# Nanobody substitutions at the surface of the restriction enzyme HgiEI

The nanobody covers a surface of the type II restriction enzyme HgiEI that is assembled from helices, strands and loops. This surface mixes aliphatic and aromatic side chains with amides and charges of both signs.

Target sequence: MAINPITRNKIKDYLNSFIQQQLSVYRERSLREFQDVDSYLPSLSKDGDLKPFHASLIPASIMRLNRFERSLSTGLGSTFEECTRLIALDHHAVALRNYDIQAALDQAQWAAIDQLISIIDRGLKHQTPSLNQMLEQIQSIPLTGILETHIVRADLYIQRHDGSELFFEIKSPKPNKGQCLEVMQRLLRIYTIKQQSAVPVKAFYAMAYNPWGISRASYRSSNTKKYTDFSNAVVIGQEFWSLIGEPSTYTELLEIYHEVGLAKSAEITQKLLQ

Starting nanobody sequence: QVQLVETGGGLVQPGGSLRLSCTASGMVFSRYSMNWVRQAPGKGLEWLSGISTSGGGTSYADSVKGRFTISRDNAKNTLYLQMNSLQPDDTAVYFCAKYKPFELYGSLDADDYWGQGTQVTVSS

The two are predicted to dock like this:
């Protein structure tokens, strides 16, 4: 098994706590029901939660269910990051979340990265982006001799037992254009910084699952395919979890999520109906 | 256009030493980290050592740590591997490799980022 019993229990405990936290936050922020215009309009919300047109058209029970699902979906990203860290610690030398890289590069190198992203943003080429070609362009530019220091953050850092390094940006499998450009910029920055190091490095846009199917061939996001180097920058579902652990890791982790969900089913239902 | 030429291989007895050289052309050598890899007969590529652009940082596979030393001379566009305490299982073709962000191990293409190699044979 790719996920040993100790790590499995840590993941179960973490997911149970995650669900409890989501239920606790949800209970403290009840929806303002729409009774009539005169009673709803004076309402205030310090968190910006009022939706008068939704609340007037849509039953409150449906609004509550949608709100919970959206809150859960927002928090699931953190669960993927933590589960990745816990599993990676059993298979690799180091695994750290929210890893900062402080680096000085020539001012022209930082500017070249931004210019390359601008070219993708403006759609000046018909071809999909190529990380290798862009990195060669950055390496070829004349240097100013003036260094600038920046901090670049990766969602997850792994050091393999052979000393090689992996960097991951764990994000939505359905990104908008801006999210694609931001990740590509970050990957270019990581690679440019790490090309000075003595160790092999890979950096990826990681997607915890594929919403269109199990294989890469089924993936259909036009934004990802148009605005990233999809073949070389992106790892999806089983591809990602195989790098973190073993080929069976994806299936095993999903079984753990399901087991926790089954155990919490009655509690979730009770609290949403109250 | 990029050329990497390895030299310094040969026949050596167990416990002996060799120094490999790799001369680079068609690239700005000082702006690339460099690696040594080897391929034993009938086996895949094995990464051995890497060196940072300045030469200040080095790394080694466990199989060669303490026996091999990587170095570079950026003024001469040359990468070196000093190999000591050679054993018969060090017999292989040795290649220098230019850093490539997406093809680090086992997937290197012979034509893209490495030379023709130099043969090292360790036998009595």
């Amino acid at each position: 098994m790719a996920i040993n019993p100790i790590t499995r229990n840590k993941i179960k405990d973490y997911l149970n706590s995650f669900i409890q936290q989501q239920l606790s936050v949800y209970r403290e922020r009840s929806l303002r029901e729409f009774q009539d215009v005169d009673s709803y309009l004076p309402s205030l919300s310090k968190d910006g939660d009022l939706k008068p047109f939704h609340a007037s058209l849509i039953p409150a029970s449906i609004m509550r269910l949608n709100r919970f699902e959206r809150s859960l979906s927002t928090g699931l990203g953190s669960t993927f990051e933590e589960c990745t860290r816990l599993i990676a610690l059993d298979h690799h030398a180091v695994a750290l979340r929210n890893y900062d890289i402080q680096a000085a590069l020539d001012q022209a190198q930082w500017a070249a990265i931004d210019q390359l992203i601008s070219i993708i943003d403006r759609g000046l080429k018909h071809q999909t982006p190529s990380l290798n070609q862009m990195l060669e362009q950055i390496q070829s530019i004349p240097l100013t001799g003036i260094l600038e220091t920046h901090i670049v953050r990766a969602d997850l850092y792994i050091q393999r037992h052979d000393g090689s390094e992996l960097f991951f940006e764990i994000k939505s499998p359905k990104p908008n254009k801006g999210q694609c450009l931001e990740v590509m910029q970050r990957l270019l920055r990581i690679y440019t910084i790490k090309q000075q190091s003595a160790v092999p490095v890979k950096a990826f846009y990681a997607m915890a699952y594929n919403p269109w199917g199990i294989s890469r061939a089924s993936y259909r996001s036009s934004n990802t395919k148009k605005y990233t180097d999809f073949s070389n920058a992106v790892v999806i579902g089983q591809e990602f979890w195989s790098l973190i652990g073993e080929p069976s890791t994806y299936t095993e982790l999903l079984e753990i999520y399901h087991e926790v969900g089954l155990a919490k089913s009655a509690e979730i239902t009770q609290k949403l109906l109250q | 256009q990029v050329q990497l030429v390895e030299t310094g291989g040969g026949l050596v007895q167990p416990g002996g030493s060799l120094r490999l050289s790799c001369t680079a052309s068609g690239m700005v050598f000082s702006r690339y980290s460099m690696n040594w890899v080897r391929q034993a007969p009938g086996k895949g590529l094995e990464w051995l050592s890497g060196i940072s652009t300045s030469g200040g940082g080095t790394s080694y596979a466990d199989s060669v740590k303490g026996r091999f030393t990587i170095s570079r001379d950026n003024a001469k566009n040359t990468l070196y591997l000093q190999m000591n305490s050679l054993q018969p299982d060090d017999t292989a073709v040795y290649f220098c490799a230019k850093y490539k962000p997406f093809e680090l191990y086992g997937s290197l293409d012979a034509d893209d980022y490495w030379g023709q190699g130099t043969q090292v044979t360790v036998s009595s």

All structures and binding outcomes here are computed predictions, with no experimental measurement behind them. Residues are numbered sequentially along each chain, not by an antibody scheme. Each variant is compared with the baseline, the best design so far.

## Pro101Met

For this binder, Pro101Met is predicted to be roughly binding-neutral. The starting design cannot be placed reliably on the target, so the contacts of its CDR3 proline are unknown. The methionine finds no consistent partner, which may explain why it adds little. The starting design remains the baseline.

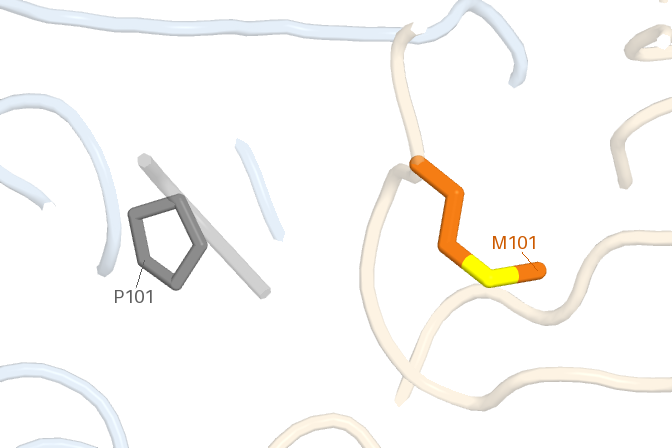
Pro101Met, with the old binder overlaid on the new pose, the old side chain gray and the new one orange; target residues, blue in other close-ups, are too distant to appear. Only one of the repeated predictions is pictured each time, with dashes for its possible hydrogen bonds; the description keeps to bonds found in a majority of the models.

## Arg31Met

If the binder carries Arg31Met, it is expected to bind less strongly. This CDR1 substitution keeps a long side chain but removes its charge and hydrogen-bond donors. Neither design has a dependable pose, so contacts cannot explain the loss. Arg31 stays.

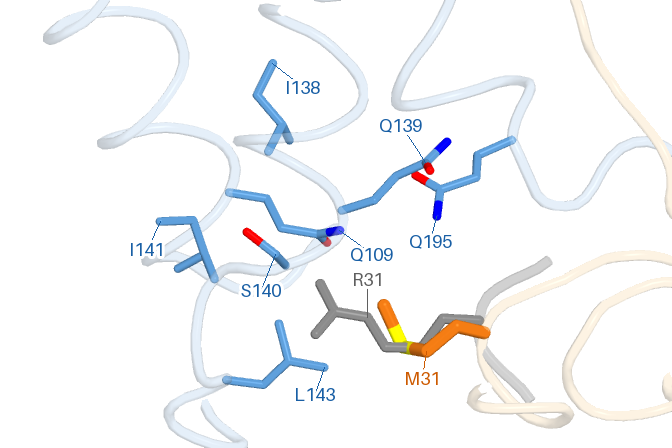
Arg31Met, with target residues including Ile138, Gln139, Ile141 and Leu143.

## Ile51Phe/Tyr105Lys

It would seem that Ile51Phe/Tyr105Lys leaves predicted affinity lower. The variant enlarges a hydrophobic CDR2 residue and trades a CDR3 aromatic ring for a flexible cation. Placement is uncertain both before and after, and the two effects cannot be separated. Neither substitution is kept.

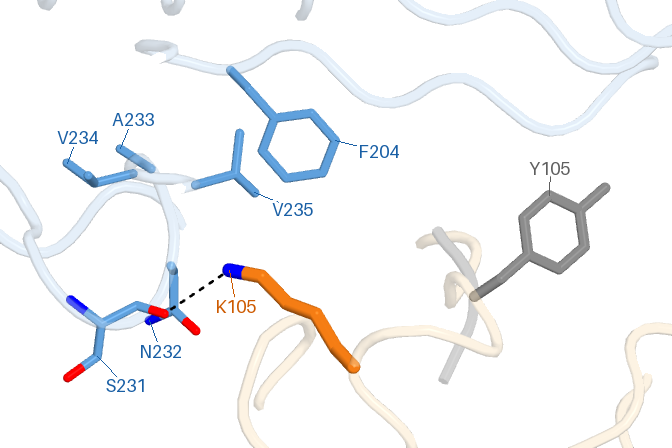
Tyr105Lys, with the old binder overlaid on the new pose, and target Phe204 and Ser231 through Val235.

## Met27Phe/Asp111Phe

With Met27Phe/Asp111Phe, binding would probably be improved, according to the prediction. The binder now adopts a well-defined pose. In CDR3, Phe111 rests against target Leu131, Asn132, Leu135, Tyr191 and Asn232, and its backbone hydrogen-bonds to Asn232. In CDR1, Phe27 only grazes target Glu136.

A patch lined by leucines and a tyrosine plausibly suits a phenyl ring better than a carboxylate, which is costly to remove from water. The contacts therefore point toward position 111, although no variant isolates it. Both substitutions enter the baseline.

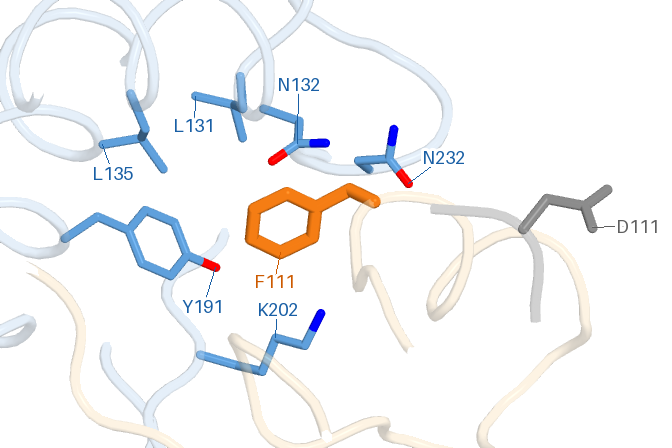
Asp111Phe, with the old binder overlaid on the new pose, and target Leu131, Asn132, Leu135, Tyr191, Lys202 and Asn232.

## Arg31Lys

The prediction classes Arg31Lys as strongly affinity-reducing. In the baseline, binder Arg31 hydrogen-bonds to the backbone of target Gln139 and Ile141, lies against Gln139 and Leu143, and bonds to Gln139 through its own backbone. With lysine, the pose becomes uncertain.

Positive charge alone is apparently insufficient. The flat guanidinium group can donate hydrogen bonds to separate carbonyls in a geometry that neither lysine nor the earlier methionine reproduces. Arg31 is retained.

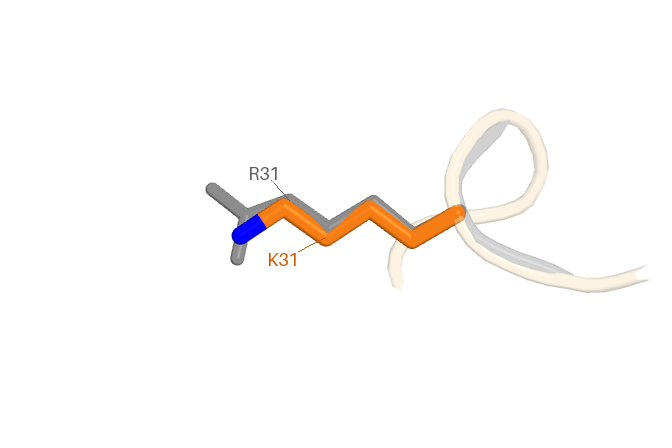
Arg31Lys, with the old binder overlaid on the new pose and no target residue near enough to draw.

## Ser52Asn

For this binder, Ser52Asn is predicted to hinder binding severely. Ser52 in CDR2 makes only glancing contact with target Gln196, Ser197 and Ala198, and the variant has no reliable placement. Light contact does not guarantee spare room: the larger amide may crowd this segment or disturb the shape of CDR2. The baseline is unchanged.

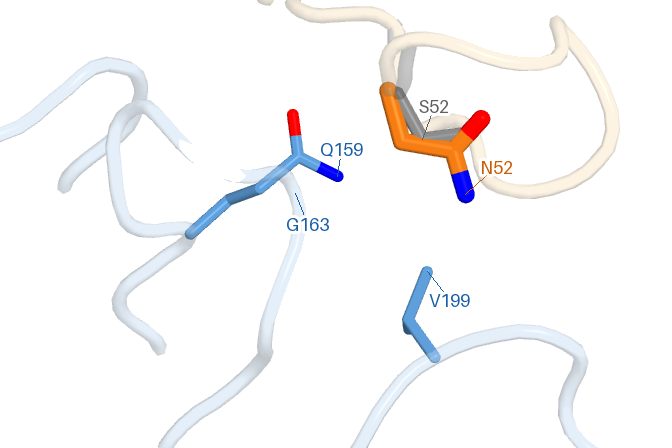
Ser52Asn, with the old binder overlaid on the new pose, and target Gln159, Gly163 and Val199.

## Ser33Thr/Thr53Gly

If the binder is edited by Ser33Thr/Thr53Gly, it is expected to bind far less strongly. Baseline Ser33 shares a main-chain hydrogen bond with target Gln195, while binder Thr53 brushes Gln195 and Gln196. The variant loses its defined pose.

Threonine adds a branch beside that hydrogen bond, and glycine makes CDR2 more flexible. Either could unsettle the fit around target Gln195, and neither is carried forward.

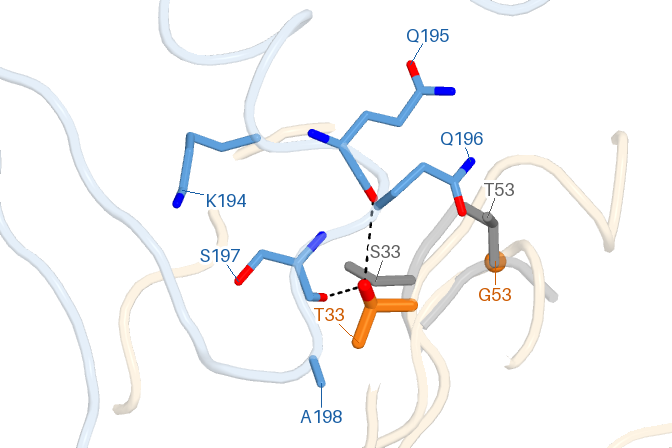
Ser33Thr/Thr53Gly, with target Lys194 through Ala198.

## Ser59Thr

It would seem that Ser59Thr leaves computed affinity much lower. Ser59 in CDR2 hydrogen-bonds to the backbone of target Ala198, whereas the threonine variant cannot be positioned with confidence. Because the hydroxyl survives, the added methyl group is the likely difficulty, perhaps turning the hydroxyl away from its partner. Ser59 stays.

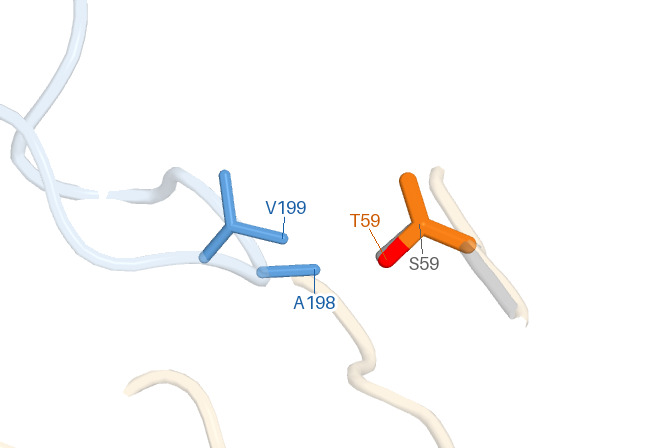
Ser59Thr, with the old binder overlaid on the new pose, and target Ala198 and Val199.

## Ile51Phe

If Ile51Phe were made alone, modelled binding would be badly compromised. Binder Ile51 scarcely reaches target Ala198, so direct contact does little to explain why the variant lacks a settled pose. This position commonly faces into the nanobody fold, where a bulkier ring could displace CDR2. The baseline keeps isoleucine.

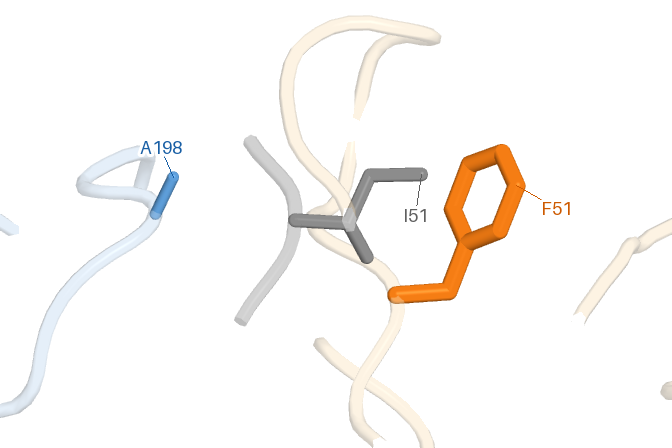
Ile51Phe, with target Ala198.

## Thr53Ser/Gly57Ser

The prediction classes Thr53Ser/Gly57Ser as strongly affinity-enhancing. Where Thr53 only skims the target, Ser53 engages the backbone of target Gln195 through both its main chain and its hydroxyl. Ser57, like the glycine before it, has marginal contact with target Ala198.

Other contacts shift as well. Binder Ser33 exchanges its backbone-to-backbone bond with target Gln195 for packing and a bond to that residue's side chain. Binder Tyr32 loses a hydrogen bond to target Glu136, and binder Phe102 no longer leans on target Arg160.

Removing the threonine branch may let CDR2 sit closer, although a contribution from Ser57 cannot be excluded. Both substitutions join the baseline.

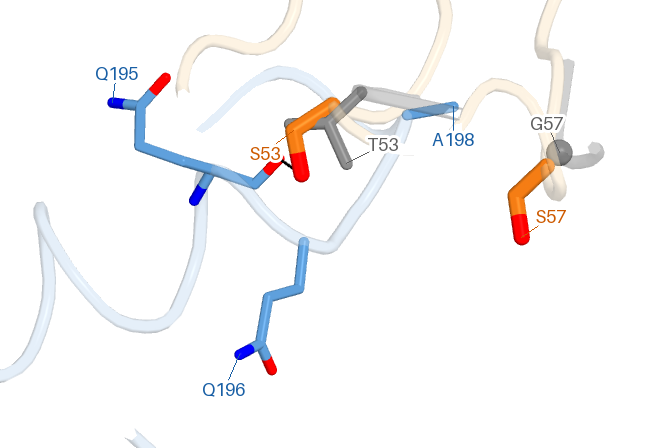
Thr53Ser/Gly57Ser, with target Gln195, Gln196 and Ala198.

## Ser53Asn

For this binder, Ser53Asn is predicted to help binding greatly. Asn53 keeps the main-chain bond with target Gln195, gives up the bond made by the serine hydroxyl, and packs against Gln195 and Gln196. Elsewhere, binder Lys100 comes near target Arg160, a potentially repulsive pairing.

The added packing appears to outweigh these costs, perhaps because asparagine reaches farther than serine without branching next to the backbone as threonine does. This variant becomes the baseline.

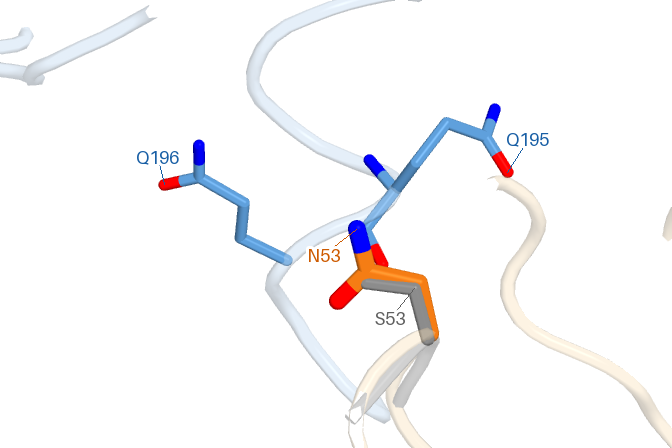
Ser53Asn, with target Gln195 and Gln196.

## Ser57Phe/Ser59Tyr

If the binder carries Ser57Phe/Ser59Tyr, it is expected to bind much less strongly. Baseline Ser57 lightly touches target Gln196 through Ala198, while Ser59 sits against Ala198 and bonds to its backbone. With the aromatic pair, no dependable pose emerges.

The rings may be too bulky for this loop, and tyrosine would hold its hydroxyl far beyond the serine position. Their separate effects are unknown, and both serines stay.

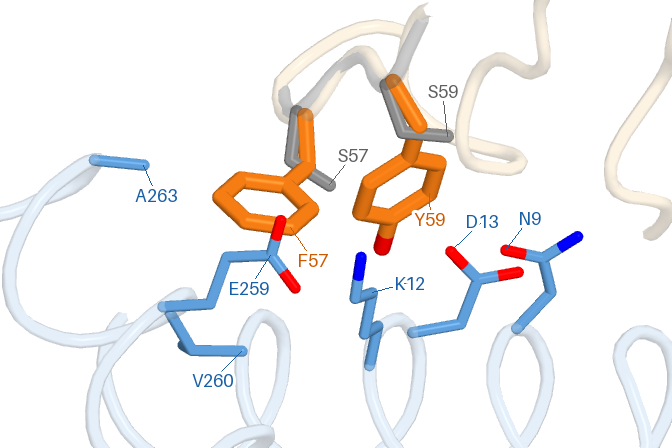
Ser57Phe/Ser59Tyr, with the old binder overlaid on the new pose, and target Asn9, Lys12, Asp13, Glu259, Val260 and Ala263.

## Asn53Tyr/Lys100Phe

It would seem that Asn53Tyr/Lys100Phe leaves predicted affinity about where it was. Tyr53 preserves the main-chain bond and packing partners of asparagine. In CDR3, Phe100 forfeits the lysine's salt bridge with target Asp162 but removes the like-charge pairing with Arg160, keeps contact with Pro200 and adds Ser164. Binder Tyr99 gains packing against target Asn132, and binder Tyr105 gains hydrogen bonds to target Glu239 and the Val234 backbone.

Gains and losses may cancel, so neither substitution is necessarily neutral alone. The baseline stands.

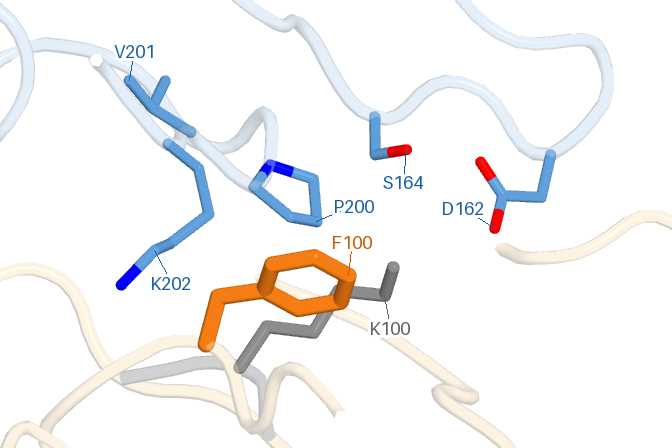
Lys100Phe, with target Asp162, Ser164, Pro200, Val201 and Lys202.

## Arg31Phe/Phe102Gln

If Arg31Phe/Phe102Gln were made, predicted binding would be severely compromised. Phenylalanine cannot supply the side-chain bonds that Arg31 makes to the target backbone. Glutamine puts a polar amide where Phe102 nestles among target Leu166, Lys202, Phe204 and Leu243. Either change could account for the variant's uncertain placement, and neither is kept.

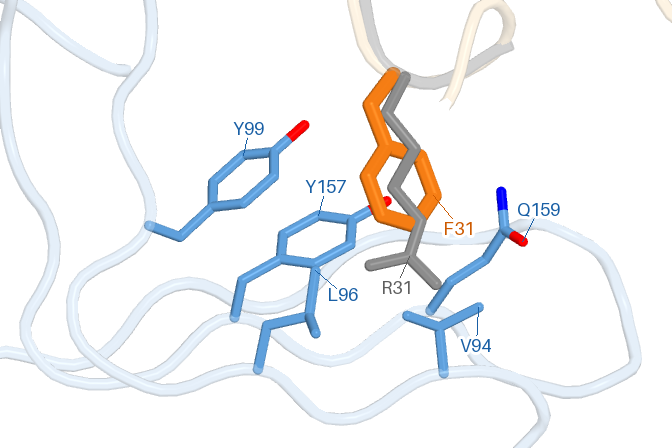
Arg31Phe, with the old binder overlaid on the new pose, and target Val94, Leu96, Tyr99, Tyr157 and Gln159.

## The resulting design and the target's preferences

The best design carries Met27Phe/Thr53Asn/Gly57Ser/Asp111Phe. It has a confidently modelled interface and is predicted to bind far better than the starting nanobody.

Final sequence: QVQLVETGGGLVQPGGSLRLSCTASGFVFSRYSMNWVRQAPGKGLEWLSGISNSGGSTSYADSVKGRFTISRDNAKNTLYLQMNSLQPDDTAVYFCAKYKPFELYGSLDAFDYWGQGTQVTVSS

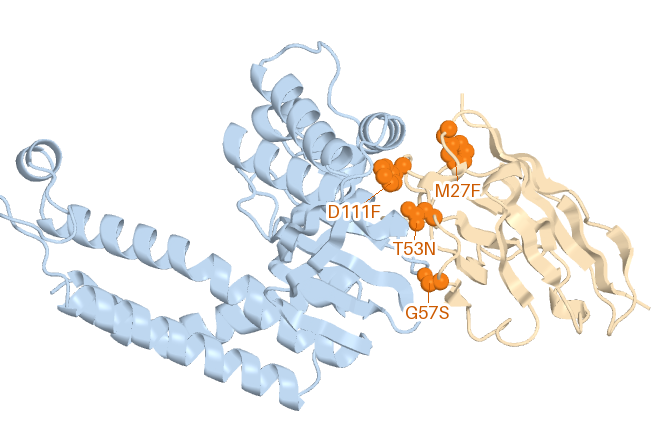
The whole final complex, with the target pale blue, the binder pale orange and side chains that differ from the start as orange spheres.

The predictions favor a CDR3 that covers the target's hydrophobic patches with aromatic rings: binder Phe111 beside target Leu131 and Tyr191, and binder Phe102 beside target Leu166 and Phe204. The evidence for both comes from contacts and paired substitutions. Salt bridges accompany them, linking binder Lys98, Lys100 and Asp109 to target Glu136, Asp162 and Lys202, respectively.

In CDR1 and CDR2, the predictions favor a close polar fit, much of it to the target backbone. Position 31 prefers arginine. Along target Gln195 through Ala198, the favored binder has serines at 33, 52, 57 and 59. Position 53 appears to want a side chain long enough to pack but unbranched at the beta carbon, with asparagine best supported and tyrosine tolerated alongside Lys100Phe.

The predictions argue against replacing Arg31, adding bulk at 51, 52 or 59 and, less certainly, placing polar side chains at 102 or 111. On this surface, even conservative exchanges such as Arg31Lys and Ser59Thr carry a large predicted cost.